The target is a DUF6957 family protein from Pseudomonas.

Target sequence: MAAKTFPGKAFCVVKQWILIDLTVTPVEREKLTSLGLLPMTLFAHEIVLDSKGRFQSGMWVRSNFGKSFTEDYMFETKSTVYLLWGSGLRKEASIGAAFSMKAA

Starting nanobody, numbered sequentially along the chain: QVQLVESGGGLVQAGGSLRLSCAASESISDFNFIGWFRQAPGPEREFVATILWPLGLTYYRNSVKGRFTISRDNAKNTVYLQMNNMKPEDTAVYYCAAREDDVSPDSELYQYWGQGTQVTVSS

Structure prediction before any mutation:
Amino acid sequence: MAAKTFPGKAFCVVKQWILIDLTVTPVEREKLTSLGLLPMTLFAHEIVLDSKGRFQSGMWVRSNFGKSFTEDYMFETKSTVYLLWGSGLRKEASIGAAFSMKAA
Amino acid sequence: QVQLVESGGGLVQAGGSLRLSCAASESISDFNFIGWFRQAPGPEREFVATILWPLGLTYYRNSVKGRFTISRDNAKNTVYLQMNNMKPEDTAVYYCAAREDDVSPDSELYQYWGQGTQVTVSS
Repeated sequence: MAAKTFPGKAFCVVKQWILIDLTVTPVEREKLTSLGLLPMTLFAHEIVLDSKGRFQSGMWVRSNFGKSFTEDYMFETKSTVYLLWGSGLRKEASIGAAFSMKAA
Repeated sequence: QVQLVESGGGLVQAGGSLRLSCAASESISDFNFIGWFRQAPGPEREFVATILWPLGLTYYRNSVKGRFTISRDNAKNTVYLQMNNMKPEDTAVYYCAAREDDVSPDSELYQYWGQGTQVTVSS
């Protein structure tokens, strides 16, 4: 059903997932909303299947900003609809922590 | 698909300034991060500065804070690095890089890279 809702978009089934609510200011939230983005990202410890073979099964994945989160299991980014399998966690983090910014 | 082209490198005396440009061939509104890395003779490419495109937030390597400024011009699909009070240790090939997609261990943190521009700071 993800393929019908998001035609042409890759889907990725993940386990041991963490939805991350990004700590943002009201101005930052407004800007993300104007771009069609959520102050949310995903980290998953285990990829089960990537529909386009971009990511190897068994490896971890960190997503970009989410575009939508629907039905409590479909987390959409620009490139991917993540299908959240099983139980997971919901946490808060700063943008720097969530995107693993490299520093000196 | 997306091409990044650096310009503005060259020779400068210590204490001098240079401004690097990174022009993108397509709209850069889809990038998460776009910024600068550098590689001197030595073990690895190091982070210099980046801008989180959707929000305009900037991040810098500690050794360049207060001396370097990253900025953008969305209309021109261009990112700039203003480098002031340059030091011999800033000598390196500077690369523009952009991060668009979700990341896994088998994929690079930054997917698009320029060819590099040489910056040399004479003492």

All structures and binding outcomes here come from computation, and none has been measured.

## L52D and D102S

Binder L52 rests against target F65 and I95, while D102 touches target S63 and hydrogen-bonds to T77, T80, Y82 and the N64 backbone. Does the L52D, D102S candidate hold the target more tightly?

Seemingly not; its predicted grip loosens. No reliable bound arrangement emerges. Putting a charge on a hydrophobic patch and shortening a well-connected aspartate could each be responsible.

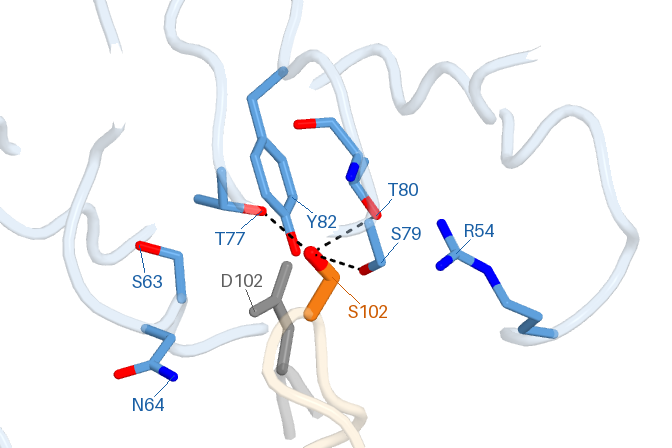
D102S near target N64, T77, T80 and Y82, with the old side chain gray, the new one orange and target residues blue. The close-ups each come from a single predicted structure, whose polar contacts are dashed; the text goes by what most predictions agree on, which may be fewer bonds.

## F33N and R99P

Binder F33 lies against target F99 and M101. Binder R99 touches target F99 and bonds to its backbone, but sits near the like charge of target R62. Would F33N and R99P be worth keeping?

No, predicted binding declines. The binder cannot be placed with confidence, perhaps because an aromatic contact disappears or because proline constrains the CDR3 loop.

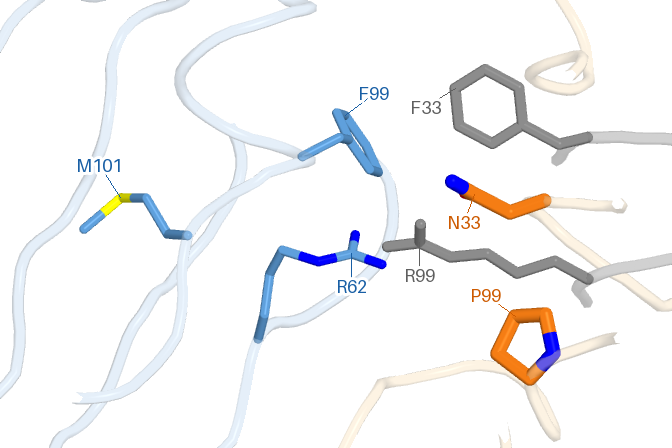
F33N and R99P beside target R62, F99 and M101.

## L55I, D101Y and S104T

Binder L55 meets target E28, K31 and L32, D101 grazes target S79, and S104 contacts target F55 and the W60 backbone. Is binding lower or higher after L55I, D101Y and S104T?

Lower, by prediction. The modelled complex is too uncertain to show which substitution is at fault.

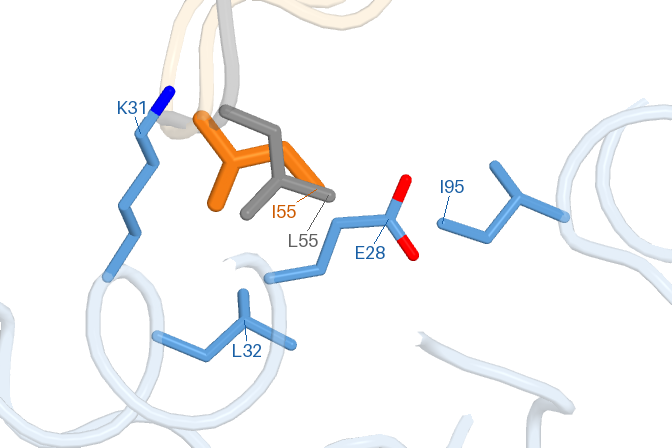
L55I among target E28, K31, L32 and I95.

## Y59F and D102G

Binder Y59 leans on target M101, and D102 bonds into the polar site around target Y82. Does the Y59F, D102G candidate hold on more tightly?

Seemingly not; its computed grip loosens, and the starting sequence remains the working design. There is no dependable pose to inspect. Losing the aspartate side chain is a likelier cause than losing the tyrosine hydroxyl, though the two are not separated.

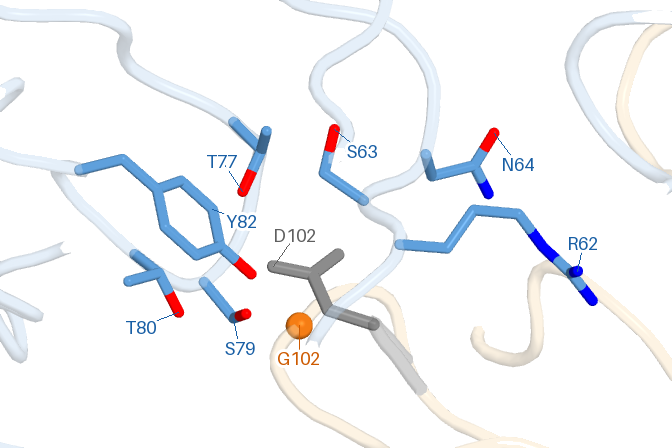
D102G near target S63, N64, T77, T80 and Y82.

## N32L and D106S

Binder N32 hydrogen-bonds to target N64 and touches F99, while D106 only brushes target Q56 and M59. If N32L and D106S were adopted, would they be worth keeping?

Yes, predicted binding improves greatly, and both enter the working design. Binder L32 gives up the hydrogen bond but nestles against target N64, F65 and F99, and S106 bonds to the target's Q56 backbone. Binder R72 also no longer sits near the like-charged target K31. Leucine plausibly suits its aromatic neighbours better than asparagine, but the gain belongs to the pair.

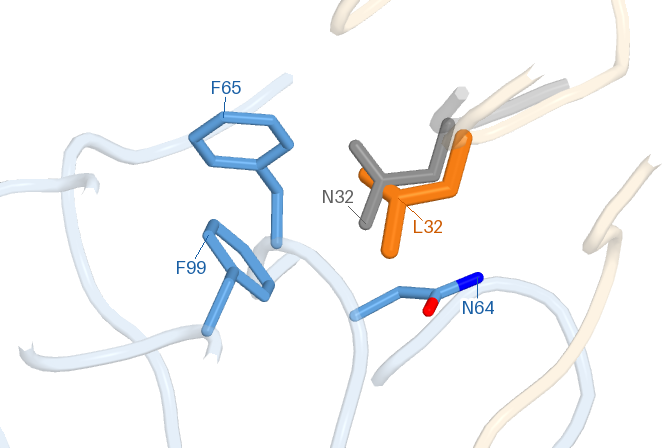
N32L beside target N64, F65 and F99.

## L109Y

Binder L109, in CDR3, has no lasting contact with the target. Is binding lower or higher after L109Y?

Higher in the prediction, so Y109 is carried forward. The tyrosine only skims target F99, while binder framework residue F47 gains contact with target M101. So little direct contact hardly explains the result, and the benefit may come from a shift in how the binder sits.

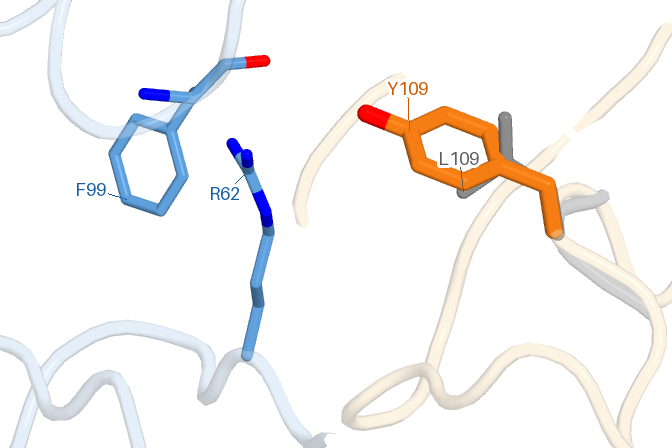
L109Y near target R62 and F99.

## L57M and E100D

Binder L57 lightly touches target E28 and I95, and the backbone of binder E100 bonds to target N64. Does the L57M, E100D candidate grip more tightly?

Seemingly not; its modelled hold weakens. M57 settles against target I95, D100 forms a salt bridge with target K78, and binder D102 gains a bond to target S79. The backbone bond from position 100 disappears, which may offset these gains, but the contacts give no clear explanation.

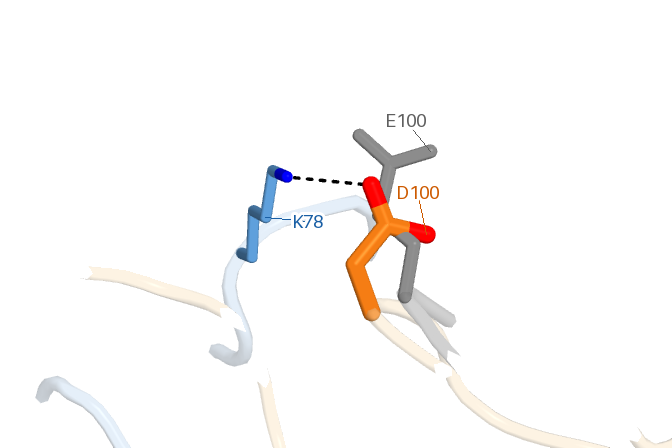
E100D beside target K78.

## R99E, P105S and S107N

Binder R99 now only grazes target R62, S63 and N64. P105 lies against target M59 and W60, and S107 against target F55. Would R99E, P105S and S107N be worth adopting?

Yes, computed binding improves, and all three join the working design. E99 forms a salt bridge with target R62. S105 keeps the proline's contacts and adds hydrogen bonding to the target's W60 backbone, while N107 scarcely reaches target F55. Binder D101 also gains a bond to target N64.

The charge reversal probably suits the target's arginine, and serine offers a backbone NH and a hydroxyl that proline lacks. Neither effect is tested alone.

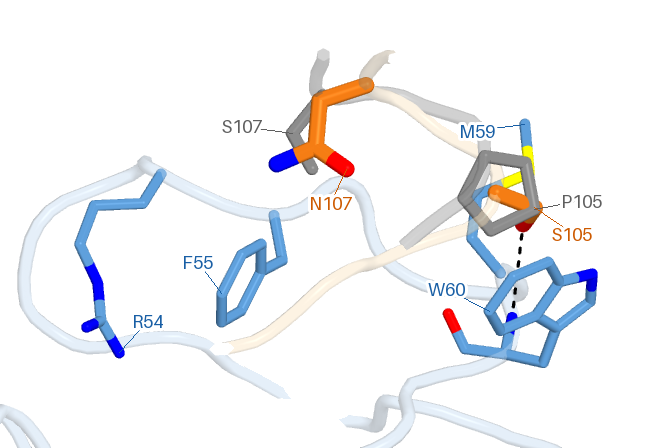
P105S and S107N near target R54, F55, M59 and W60.

## L55I and N107A

Binder L55 sits on the target helix bearing E28, K31 and L32, and N107 brushes target F55. Is binding lower or higher after L55I and N107A?

Much lower, as modelled. I55 keeps the same partners, and A107 has no stable contact. Elsewhere, binder D30 loses its backbone bond to target K78, E100 its salt bridge to that lysine, and S106 its bond to target Q56. The local changes explain little, so the damage may be indirect.

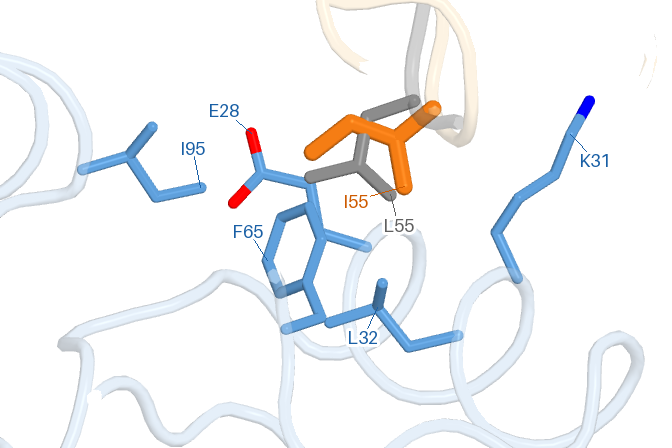
L55I with target E28, K31, L32, F65 and I95.

## D102G and S106R

Binder D102 bonds to target N64, T80 and Y82, while S106 bonds to target Q56 and touches M59. Does the D102G, S106R candidate hold the target more tightly?

Seemingly not; its predicted grip slackens. Both new residues make only glancing contact, and binder D101 loses its bond to target N64. Glycine presumably leaves the polar site unfilled, and arginine may be too long to replace serine.

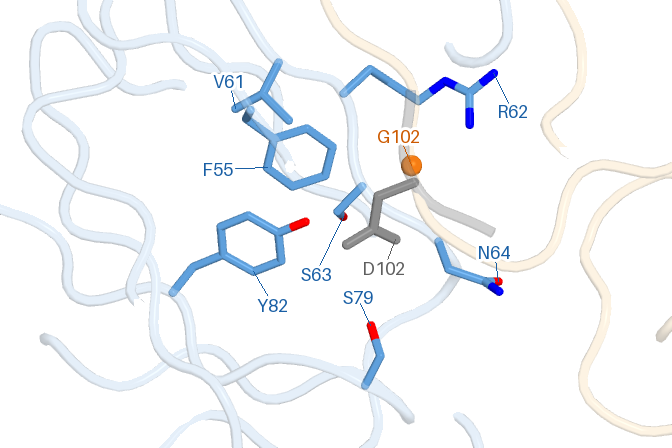
D102G near target F55, R62, S63, N64 and Y82.

## D102N

Binder D102 rests on target S63 and Y82, bonding to T80, Y82 and the N64 backbone. If D102N were adopted, would it be worth keeping?

No, expected binding declines. N102 keeps the bond to target Y82, loses those to N64 and T80, and lies against F55 and V61 instead. Asparagine is about the size of aspartate, so this lone substitution suggests that the site prefers a carboxylate's ability to accept hydrogen bonds.

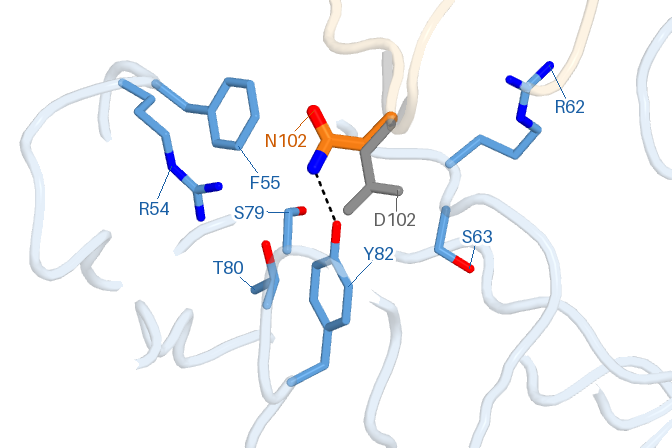
D102N among target F55, S63, T80 and Y82.

## L32N and N107S

Binder L32 contacts target N64, F65 and F99, and N107 just reaches target F55. Is binding lower or higher after L32N and N107S, which restore the starting residues?

Far lower, by prediction. N32 regains its bond to target N64 but leaves both aromatic rings, and S107 has no lasting partner. The salt bridge from binder D30 to target K78 also goes. This fits a preference for a hydrophobic residue at binder position 32, though position 107 may contribute.

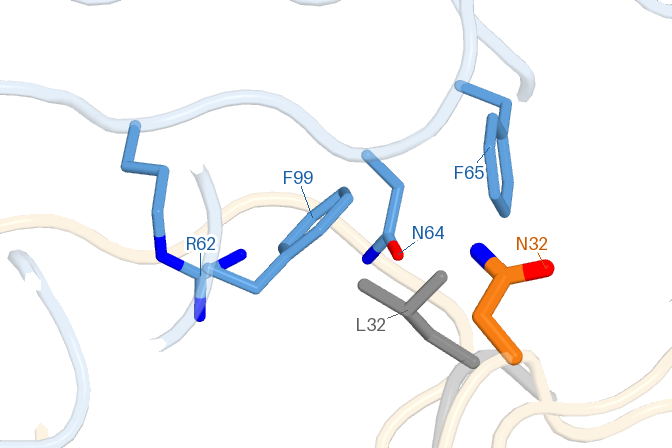
L32N beside target R62, N64, F65 and F99.

## F33Y, P54N and Y109K

Binder F33 touches target F99 and M101, P54 meets target F65, and Y109 now rests on target W60. Does the F33Y, P54N, Y109K candidate hold on more tightly?

Seemingly not; its modelled grip loosens sharply. Y33 keeps target F99 but loses M101, N54 touches target L35 and F65, and K109 trades target W60 for K102. Lost hydrophobic packing and the meeting of two lysines are both plausible costs.

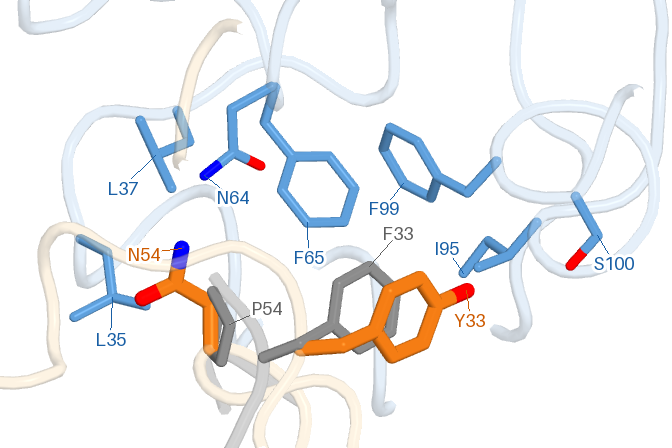
P54N and F33Y near target L35, L37, F65 and F99.

## L55Y, V103G and S106F

Binder L55 lies on target E28, K31 and L32. V103 touches target W60 and pairs backbones with R62, and S106 bonds to target Q56. Would L55Y, V103G and S106F be worth keeping?

No, predicted binding falls steeply. No trustworthy pose results. The larger rings may crowd their sites, and glycine may loosen the stretch of CDR3 that follows the target's backbone.

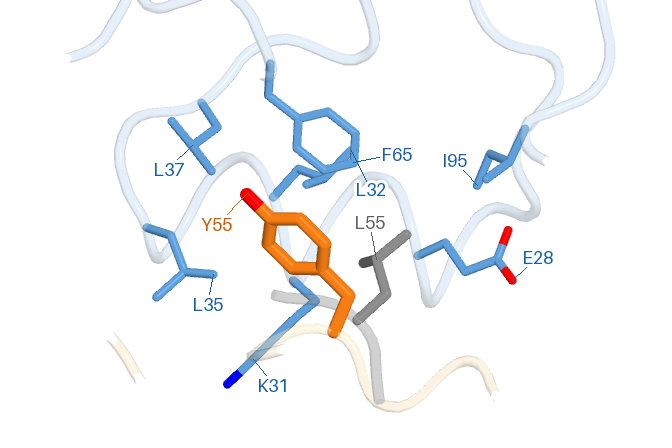
L55Y, laid onto the earlier design's pose, near target E28, K31, L32 and L35.

## L52Y

Binder L52, in CDR2, fits against target F65 and I95. Is binding lower or higher after L52Y?

Much lower in the computation. Y52 retains target F65 but loses I95. Binder L32 also parts from target F65, L55 from target E28, and E100 loses its salt bridge to target K78. Tyrosine seems too bulky for this hydrophobic patch and probably displaces its neighbours.

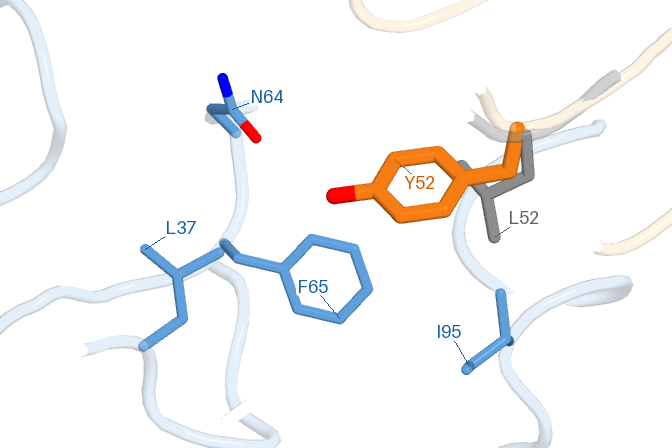
L52Y among target L37, N64, F65 and I95.

## T50E, D102E and S106G

Binder T50 grazes target M101, D102 bonds to target N64, T80 and Y82, and S106 bonds to target Q56. Does the T50E, D102E, S106G candidate grip more tightly?

Seemingly not; its expected hold is far weaker. E50 and G106 hardly touch the target. E102 bonds to target T77, S79 and Y82, but no longer to N64 or T80. Keeping the charge may not suffice when the side chain is longer, although the other substitutions could share the blame.

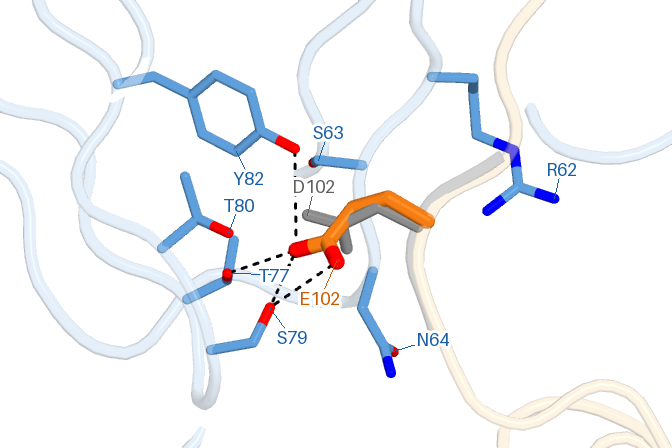
D102E near target N64, T77, S79, T80 and Y82.

## D101H and S105V

Binder D101 hydrogen-bonds to target N64 and S79, and S105 to the backbone of target W60. If D101H and S105V were adopted, would they be worth keeping?

No, modelled binding declines. H101 finds no steady partner, and V105 still lies against target M59 and W60 but without hydrogen bonds. The lost polar links are the likely cost, with packing alone apparently unable to compensate.

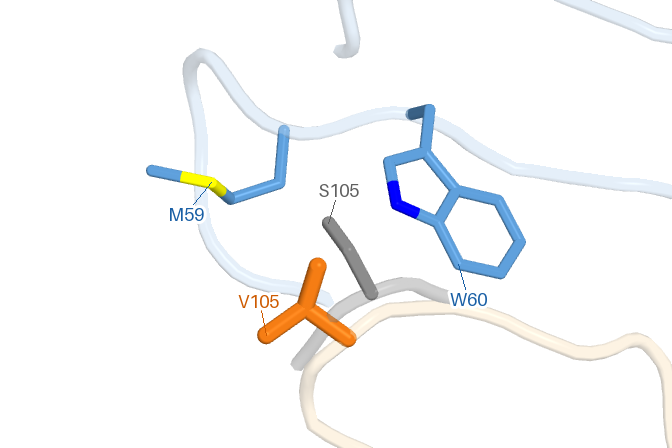
S105V beside target M59 and W60.

## F33I

Binder F33, in CDR1, spans target F99 and M101. Is binding lower or higher after F33I?

Far lower, as predicted. I33 reaches only target M101. Binder L52 picks up contact with target F99 and M101, but bonds to target K78 and W60 are lost elsewhere. Hydrophobicity alone seems insufficient, and the reach and flat face of the phenyl ring probably matter.

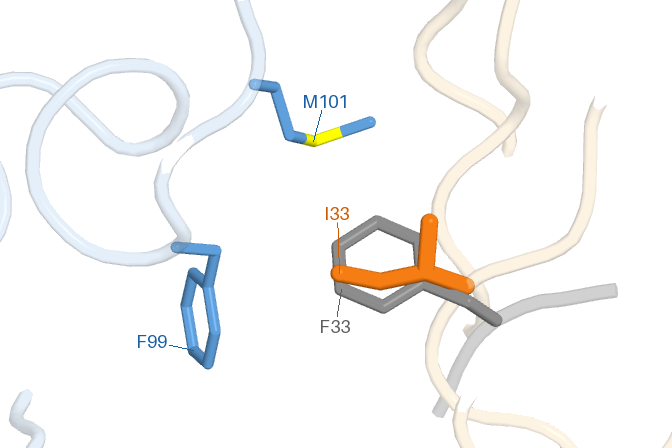
F33I beside target F99 and M101.

## E100G, D102P and Y109G

Binder E100 forms a salt bridge with target K78, D102 bonds to target N64, T80 and Y82, and Y109 leans on target W60. Does the E100G, D102P, Y109G candidate hold on more tightly?

Seemingly not; its computed grip loosens greatly. Neither glycine keeps a stable contact, and P102 touches target R54, F55 and V61 without hydrogen bonding. Removing charge pairing, polar bonds and aromatic packing together probably accounts for the drop.

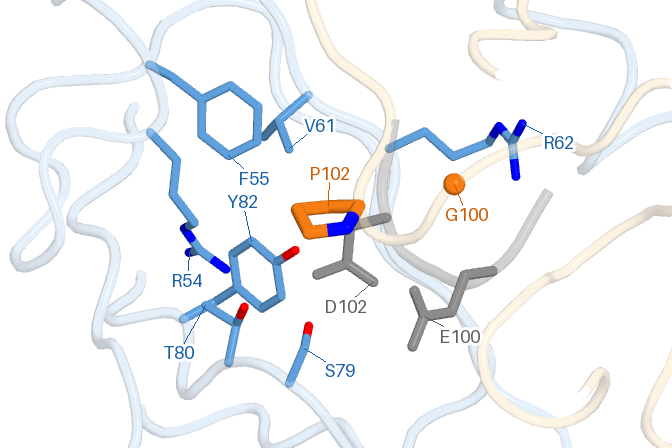
D102P and E100G near target R54, F55, V61 and Y82.

## What does this target want from a binder?

The best design overall carries N32L, R99E, P105S, D106S, S107N and L109Y. It has a confidently modelled interface and is predicted to bind far better than the starting nanobody.

Final sequence: QVQLVESGGGLVQAGGSLRLSCAASESISDFLFIGWFRQAPGPEREFVATILWPLGLTYYRNSVKGRFTISRDNAKNTVYLQMNNMKPEDTAVYYCAAEEDDVSSSNEYYQYWGQGTQVTVSS

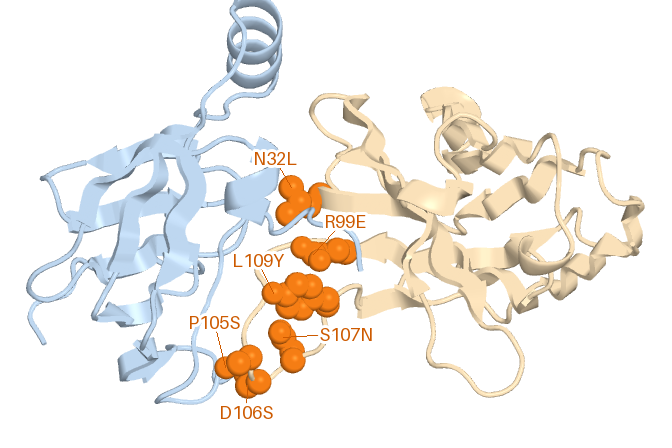
The final complex, with the target pale blue, the binder pale orange and side chains that differ from the start as orange spheres.

The predictions favor closely fitted hydrophobic side chains over target F65, I95, F99 and M101. Binder F33 and L52 have the clearest support, since each is replaced alone at a large predicted cost. Leucine at binder position 32 is supported by paired substitutions, and binder L55 extends the interface onto a target helix.

In CDR3, they favor acidic and small polar residues. Aspartate at binder position 102 suits the site formed by target N64, T80 and Y82, and every candidate replacing it fares worse. Binder E99 pairs with target R62, while E100 joins D30 of CDR1 at target K78. Binder V103 and the serines at 104 to 106 bond to the target backbone at R62, W60 and Q56, though their individual contributions are not isolated. Tyrosine is preferred to leucine at binder position 109.

The predictions argue against a bulky ring at binder position 52, losing the ring at 33, altering the charge or length of D102, and giving up CDR3's hydrogen bonds to the target backbone.